Student: Which surface of the target does this antibody Fv cover?

Tutor: The target is the ribonuclease P protein component from Bacillota. The Fv covers a patch made largely of loops, several rich in glycine and alanine, along with neighboring parts of strands and helices. All structures and binding effects here are computed predictions, so experiments might show something different.

Student: These are the sequences, then.

Target: MRAETLQRNEEFQELYRHGRSYVGRCVVVYALARGAGGTRVGFTVGKKVGHAVERNRVRRRLREIYRLLYPELASGFDLVIVARGRAKAAPHGVLAGELKGLLRRAGVLAGEEKNA

Starting Fv: VH: DVQLQESGPSLVKPSQTLSLTCSVTGDSIRNQIWSWIRKFPGNRLEYMGYVGGGGDEFYNPSLKSRISITRDTSKNQYYLDLNSVTTEDTATYYCANLGKGYWGQGTLVTVSA VL: DIVLTQSPATLSVTPGNSVSLSCRASQSVSNYLHWYQQKSHESPRLLIKYASQSLSGIPSRFSGSGSGTDFTLSINSVETEDFGMYFCQQSLSMNLTFGGGTKLEIK

How do they meet?

Tutor: I'll mark binder residues HC for heavy chain or LC for light chain; unmarked residues belong to the target. Numbering runs sequentially along each chain and follows no antibody scheme.

HC Ile33 rests against Gly76 and Phe77, while the backbone of HC Gly99 hydrogen-bonds to those of Gly35 and Gly37. LC Tyr32 hydrogen-bonds to Arg34, Arg40 and Asp78. Salt bridges join HC Arg30 to Glu113 and LC Lys49 to Glu4. Each mutant is built on, and compared with, the best design so far, which we call the reference.

Student: Is HC glycine 53 to alanine worth pursuing for binding?

Tutor: Not for binding, which is predicted to stay about the same. In CDR-H2, the added methyl group turns a glancing contact with Gly107 into packing, while HC Arg30 stops packing against Glu113. The starting design remains the reference.

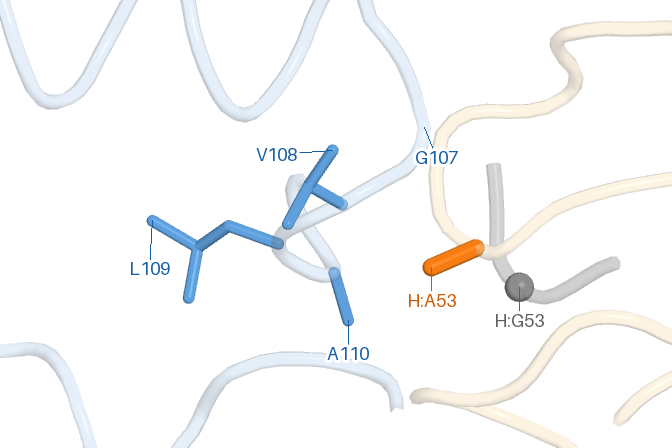
HC glycine 53 to alanine beside Gly107 through Ala110, with the old side chain gray, the new one orange and target residues blue. These views use one predicted model apiece and draw its polar contacts as dashes; only those that persist from model to model count as bonds in the text.

Student: Is HC aspartate 56 to leucine harmful or helpful?

Tutor: Helpful, according to the prediction. This CDR-H2 aspartate only grazes Phe77 and Ala106, whereas leucine packs against Phe77. A hydrocarbon side chain probably suits that aromatic ring better than a carboxylate, which is costly to take out of water. Elsewhere, HC Gln32 gains packing on Ala74, although HC Arg30 loses its hold on Glu113 and LC Tyr32 its packing on Glu11. The leucine is carried forward.

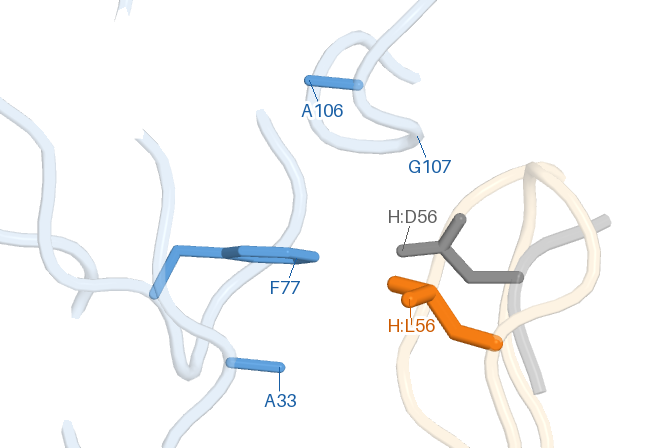
HC aspartate 56 to leucine, with Ala33, Phe77 and Ala106.

Student: How does LC glutamine 89 to tyrosine compare with the reference?

Tutor: It probably underperforms. The CDR-L3 glutamine brushes Ala36, and tyrosine presses against it. HC Arg30 also regains packing on Glu113, and HC Arg71 forms a salt bridge to that residue. These gains don't explain the decline. Glutamine stays.

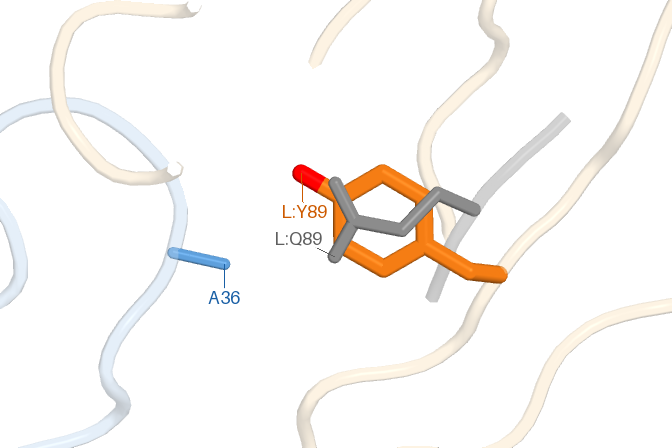
LC glutamine 89 to tyrosine beside Ala36.

Student: Is a mutant combining HC glycine 54 to alanine with LC leucine 92 to arginine worth pursuing?

Tutor: Yes, it is predicted to bind better. In CDR-L3, LC Arg92 keeps the hydrogen bond from its backbone to Arg34 and adds a salt bridge to Glu14 on a target helix, though it also brings positive charge near Arg34. In CDR-H2, HC Ala54 skims Arg104 through Gly107, where glycine skims only Gly107. The salt bridge is a plausible contributor, but neither replacement appears alone, so the credit can't be assigned. Both enter the reference.

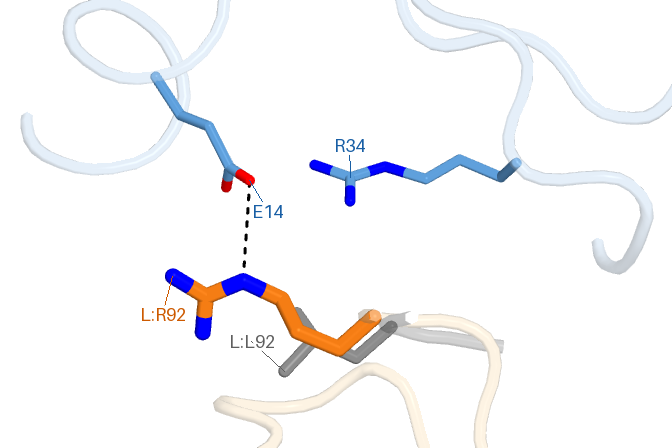
LC leucine 92 to arginine, with Glu14 and Arg34.

Student: Does HC asparagine 31 to isoleucine help or harm?

Tutor: Neither, the prediction suggests. This CDR-H1 asparagine hydrogen-bonds to the backbone of Glu72 and lies against Leu109 and Ala110. Isoleucine gives up the bond but extends the packing to Ala74 and Val108, perhaps an even trade. The reference keeps asparagine.

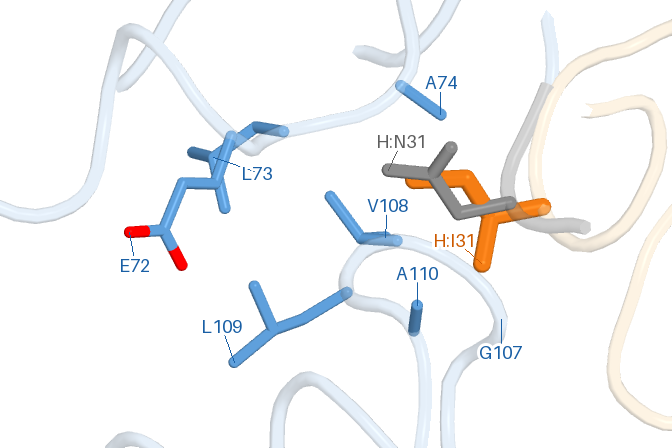
HC asparagine 31 to isoleucine, with Glu72, Ala74 and Val108 through Ala110.

Student: Evaluate HC alanine 54 to arginine together with LC tyrosine 32 to arginine.

Tutor: This mutant probably underperforms the reference by a wide margin. The CDR-L1 tyrosine both packs against and hydrogen-bonds to Arg34, Arg40 and Asp78. Arginine swaps that network for a salt bridge to Asp78 and a like charge beside Arg40. HC Arg54 makes only faint contacts, including with Arg104 and Arg105, and HC Asn31 loses its bond to Glu72. Losing the tyrosine may well be costly, but either replacement could contribute. Neither is kept.

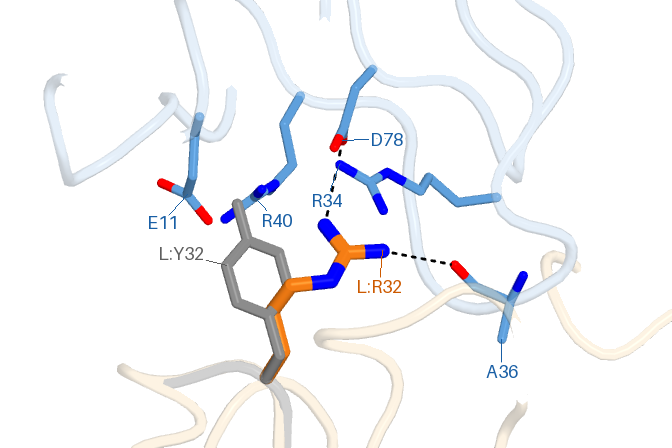
LC tyrosine 32 to arginine near Arg34, Arg40 and Asp78, with the old binder laid onto the new pose.

Student: Is HC leucine 56 to arginine worth pursuing for binding?

Tutor: No, its predicted binding is far worse. Arginine still lies against Phe77, and it hydrogen-bonds to Tyr22 and the backbone of Ala106, but its charge sits close to Arg20. Contacts along Gly35 through Gly37 also rearrange. Repulsion may outweigh the new bonds; since leucine beats both aspartate and arginine, the site seems to prefer a nonpolar group. Leucine stays.

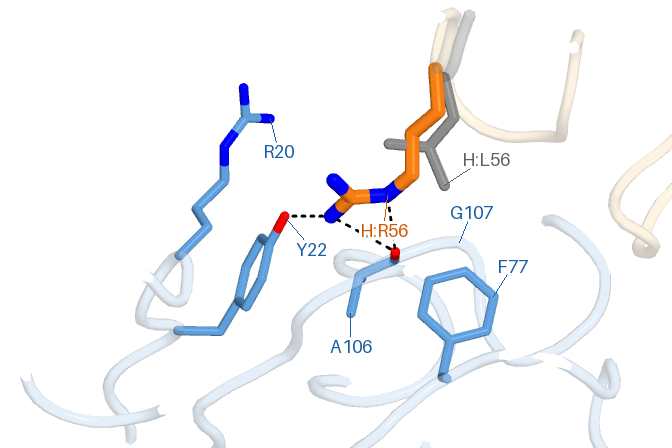
HC leucine 56 to arginine, with Arg20, Tyr22, Phe77 and Ala106.

Student: Is HC glycine 99 to histidine harmful or helpful?

Tutor: Very harmful, by the prediction. This CDR-H3 glycine lightly touches two target loops, Gly35 through Gly38 and Ser75 to Gly76. There may be no room for a ring between them, but the mutant can't be placed reliably on the target, so its contacts are unknown. Glycine is retained.

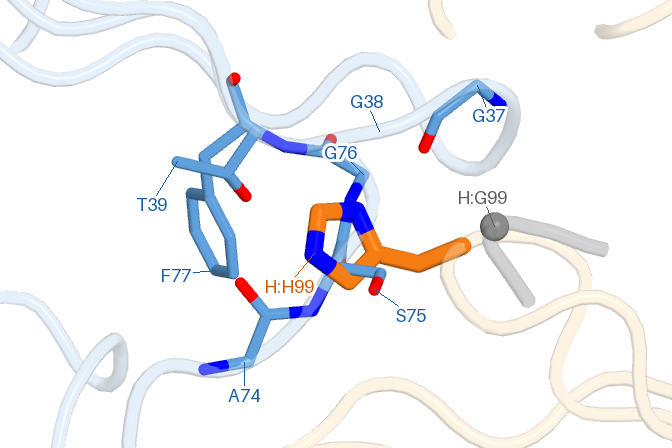
HC glycine 99 to histidine, laid onto the earlier design's pose near Gly37, Gly38, Ser75 and Gly76.

Student: How does LC asparagine 31 to aspartate fare against the reference?

Tutor: It probably outperforms it. The CDR-L1 asparagine has only marginal contact with Glu11 and Arg40. Aspartate is nearly the same size but negatively charged, and forms a salt bridge with Arg40. That attraction seems to outweigh both the nearby like charge of Glu11 and the loss of LC Tyr32's packing on Arg40. This mutant becomes the reference.

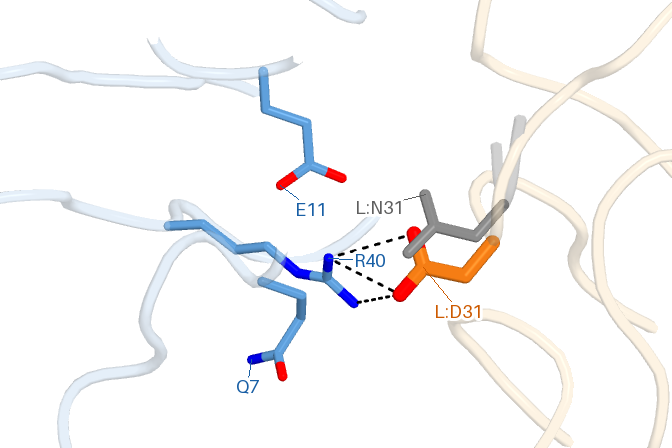
LC asparagine 31 to aspartate, with Gln7, Glu11 and Arg40.

Student: Is it worth pairing HC asparagine 31 to isoleucine with HC glycine 53 to alanine?

Tutor: Not for predicted binding, which is essentially unchanged. Isoleucine again trades the Glu72 bond for wider packing, alanine settles against Gly107, and LC Ser30 gains a hydrogen bond to Arg8. Each replacement is neutral alone on an earlier reference, and combining them reveals no benefit. Neither is adopted.

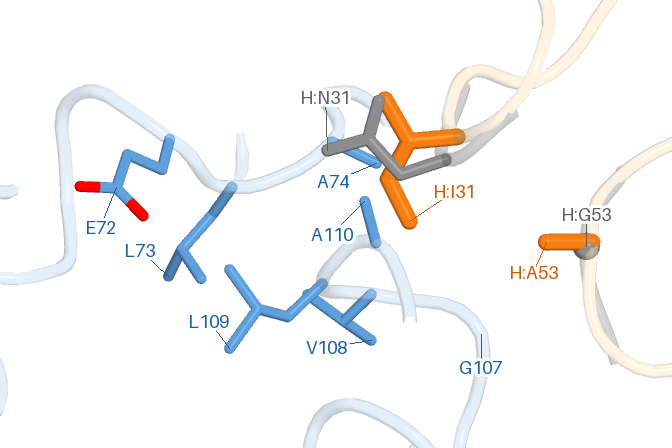
HC asparagine 31 to isoleucine and HC glycine 53 to alanine, with Glu72 through Ala74 and Gly107 through Ala110.

Student: What about HC asparagine 31 to isoleucine with LC serine 54 to leucine: harmful or helpful?

Tutor: Apparently neither, in the prediction. Isoleucine rests on Ala74, Leu109 and Ala110 without the Glu72 bond. LC position 54, in CDR-L2, makes no lasting contact with the target as either serine or leucine. The reference stands.

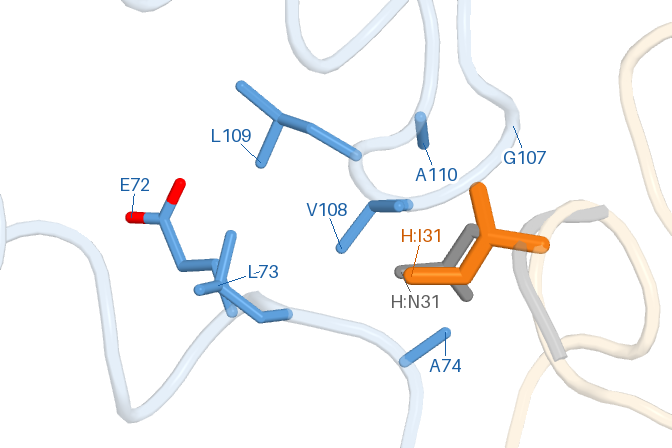
HC asparagine 31 to isoleucine, with Glu72, Ala74, Leu109 and Ala110.

Student: Evaluate how HC glutamine 32 to tyrosine affects the binder.

Tutor: It probably falls far below the reference. This CDR-H1 glutamine packs against Ala74 and hydrogen-bonds to the backbone of Ser75. Tyrosine preserves only the packing. Its neighbors suffer too: HC Asn31 no longer packs against Leu109, nor HC Ile33 against Gly76. The rigid ring may be unable to mimic the flexible amide, and its bulk may unsettle the loop. Glutamine stays.

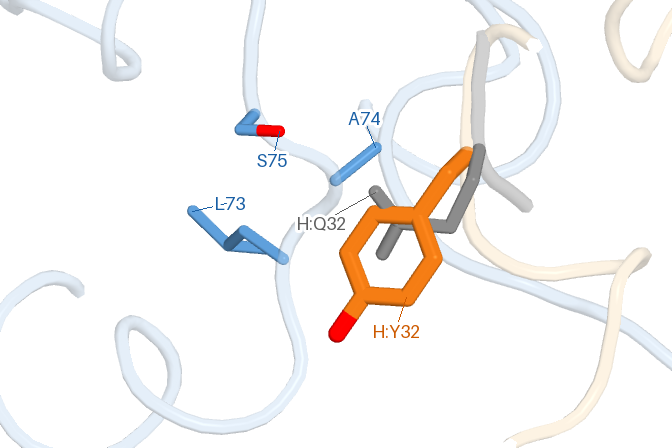
HC glutamine 32 to tyrosine, with Leu73, Ala74 and Ser75.

Student: On the present reference, is HC glycine 53 to alanine worth pursuing alone?

Tutor: Not for binding; the computed result is again about level. Alanine firms up the light touch on Gly107 and no other contact changes, so that packing seems to be worth little. We keep glycine.

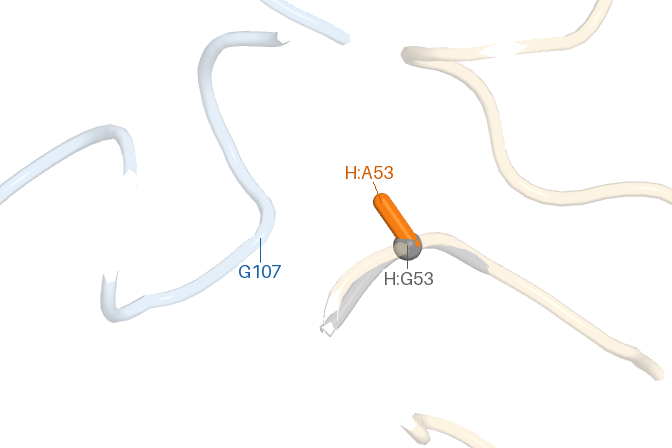
HC glycine 53 to alanine beside Gly107.

Student: Is LC methionine 94 to leucine harmful or helpful?

Tutor: Neither, as modelled. Both nonpolar side chains merely graze Ala33 from CDR-L3. A hydrogen bond appears between LC Ser67 and Arg8 without evident benefit, and methionine remains.

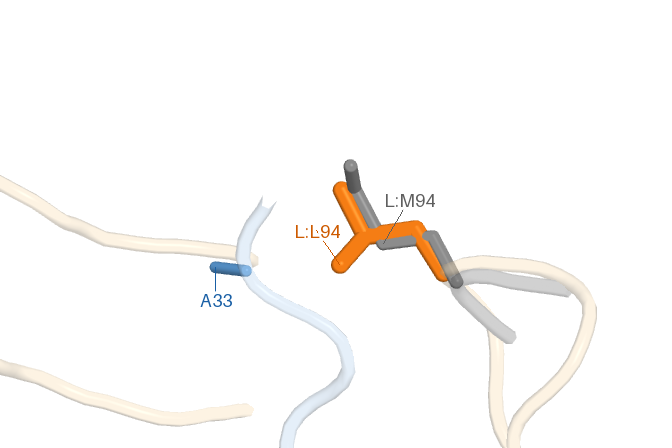
LC methionine 94 to leucine beside Ala33.

Student: How does HC isoleucine 29 to valine compare?

Tutor: It probably matches the reference. Neither side chain steadily engages the target from this CDR-H1 position. Elsewhere, LC Tyr32 recovers its packing on Arg40 while HC Asn31 loses its packing on Leu109. Isoleucine is kept.

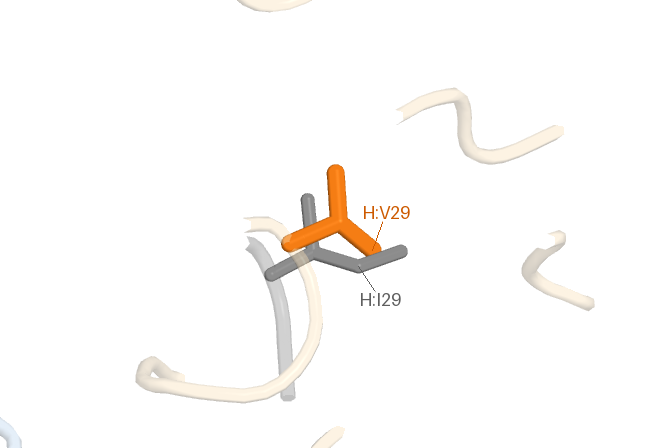
HC isoleucine 29 to valine, with no target residue close enough to be drawn.

Student: Is HC leucine 98 to asparagine, together with LC leucine 96 to valine, worth pursuing?

Tutor: No, that mutant is expected to bind much worse. The leucines meet the same target loop, HC Leu98 from CDR-H3 against Ala36 and LC Leu96 from CDR-L3 against Gly35. Asparagine instead lies against Gly35 and hydrogen-bonds to the backbone of Arg34, while the shorter valine hardly reaches Gly35. HC Ile33 also loses its packing there. Looser nonpolar packing around the loop is a likely cause, though the two effects can't be separated. Both leucines stay.

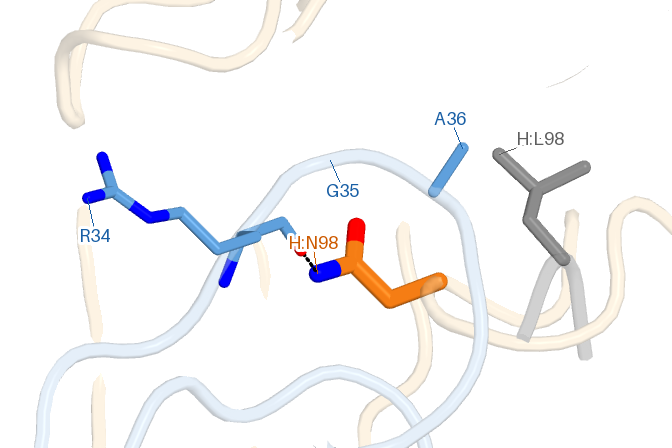
HC leucine 98 to asparagine, with Arg34, Gly35 and Ala36.

Student: Is HC glycine 99 to leucine with LC serine 91 to aspartate harmful or helpful?

Tutor: Severely harmful, the prediction suggests. In the reference, the glycine skirts Gly35 through Gly38 and Ser75, and the CDR-L3 serine brushes Arg34 and Ala36. The mutant yields no dependable bound arrangement from which to read new contacts. Crowding at HC position 99 would fit the histidine result too, but the aspartate may share the blame. Neither replacement is kept.

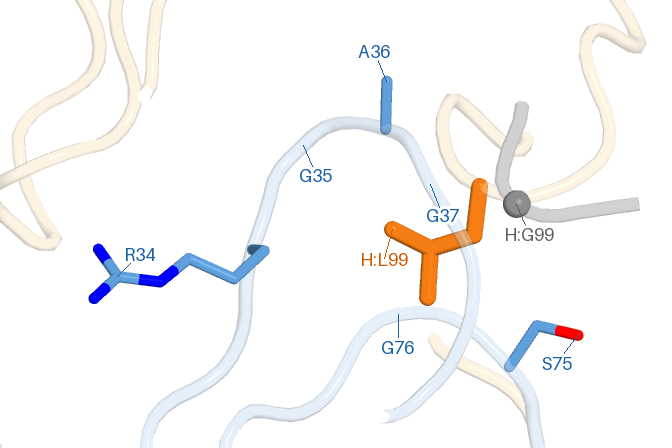
HC glycine 99 to leucine, with Arg34 through Gly37, Ser75 and Gly76.

Student: Which design is best overall?

Tutor: The one carrying HC glycine 54 to alanine, HC aspartate 56 to leucine, LC asparagine 31 to aspartate and LC leucine 92 to arginine. It is predicted to be far better than the start, and its interface is modelled with confidence.

Final Fv: VH: DVQLQESGPSLVKPSQTLSLTCSVTGDSIRNQIWSWIRKFPGNRLEYMGYVGGAGLEFYNPSLKSRISITRDTSKNQYYLDLNSVTTEDTATYYCANLGKGYWGQGTLVTVSA VL: DIVLTQSPATLSVTPGNSVSLSCRASQSVSDYLHWYQQKSHESPRLLIKYASQSLSGIPSRFSGSGSGTDFTLSINSVETEDFGMYFCQQSRSMNLTFGGGTKLEIK

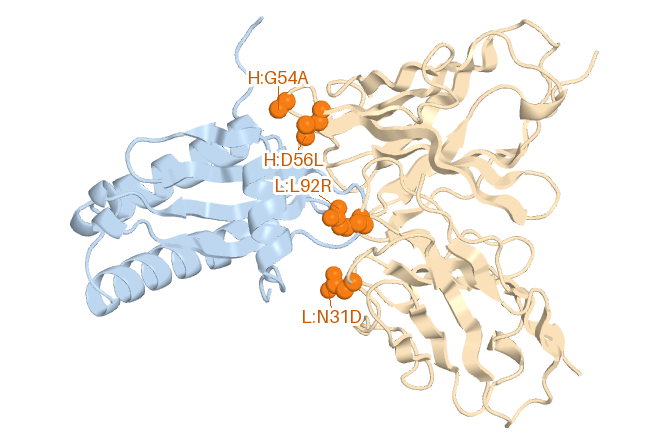
The whole final complex, with the target pale blue, the binder pale orange and side chains that differ from the start as orange spheres.

Student: So what does this target want from a binder?

Tutor: The predictions favor nonpolar side chains against Phe77 and the loop at Gly35 and Ala36. Leucine at HC position 56 is the clearest case, accompanied by HC Ile33, HC Leu98 and LC Leu96. They also favor glycine at HC position 99, between the target loops, and glutamine at HC position 32, bonded to the backbone of Ser75.

On the charged side, they favor LC Asp31 opposite Arg40. The evidence for LC Arg92 opposite Glu14, for HC Ala54, and for keeping LC Tyr32 among Arg34, Arg40 and Asp78 comes only from paired replacements.

They argue against bulk at HC position 99, charge at HC position 56, tyrosine at HC position 32 or LC position 89, and giving up both leucines around Gly35 and Ala36. Extra packing from HC positions 31 and 53 brings no predicted gain, so an added contact alone is no reason to keep a replacement.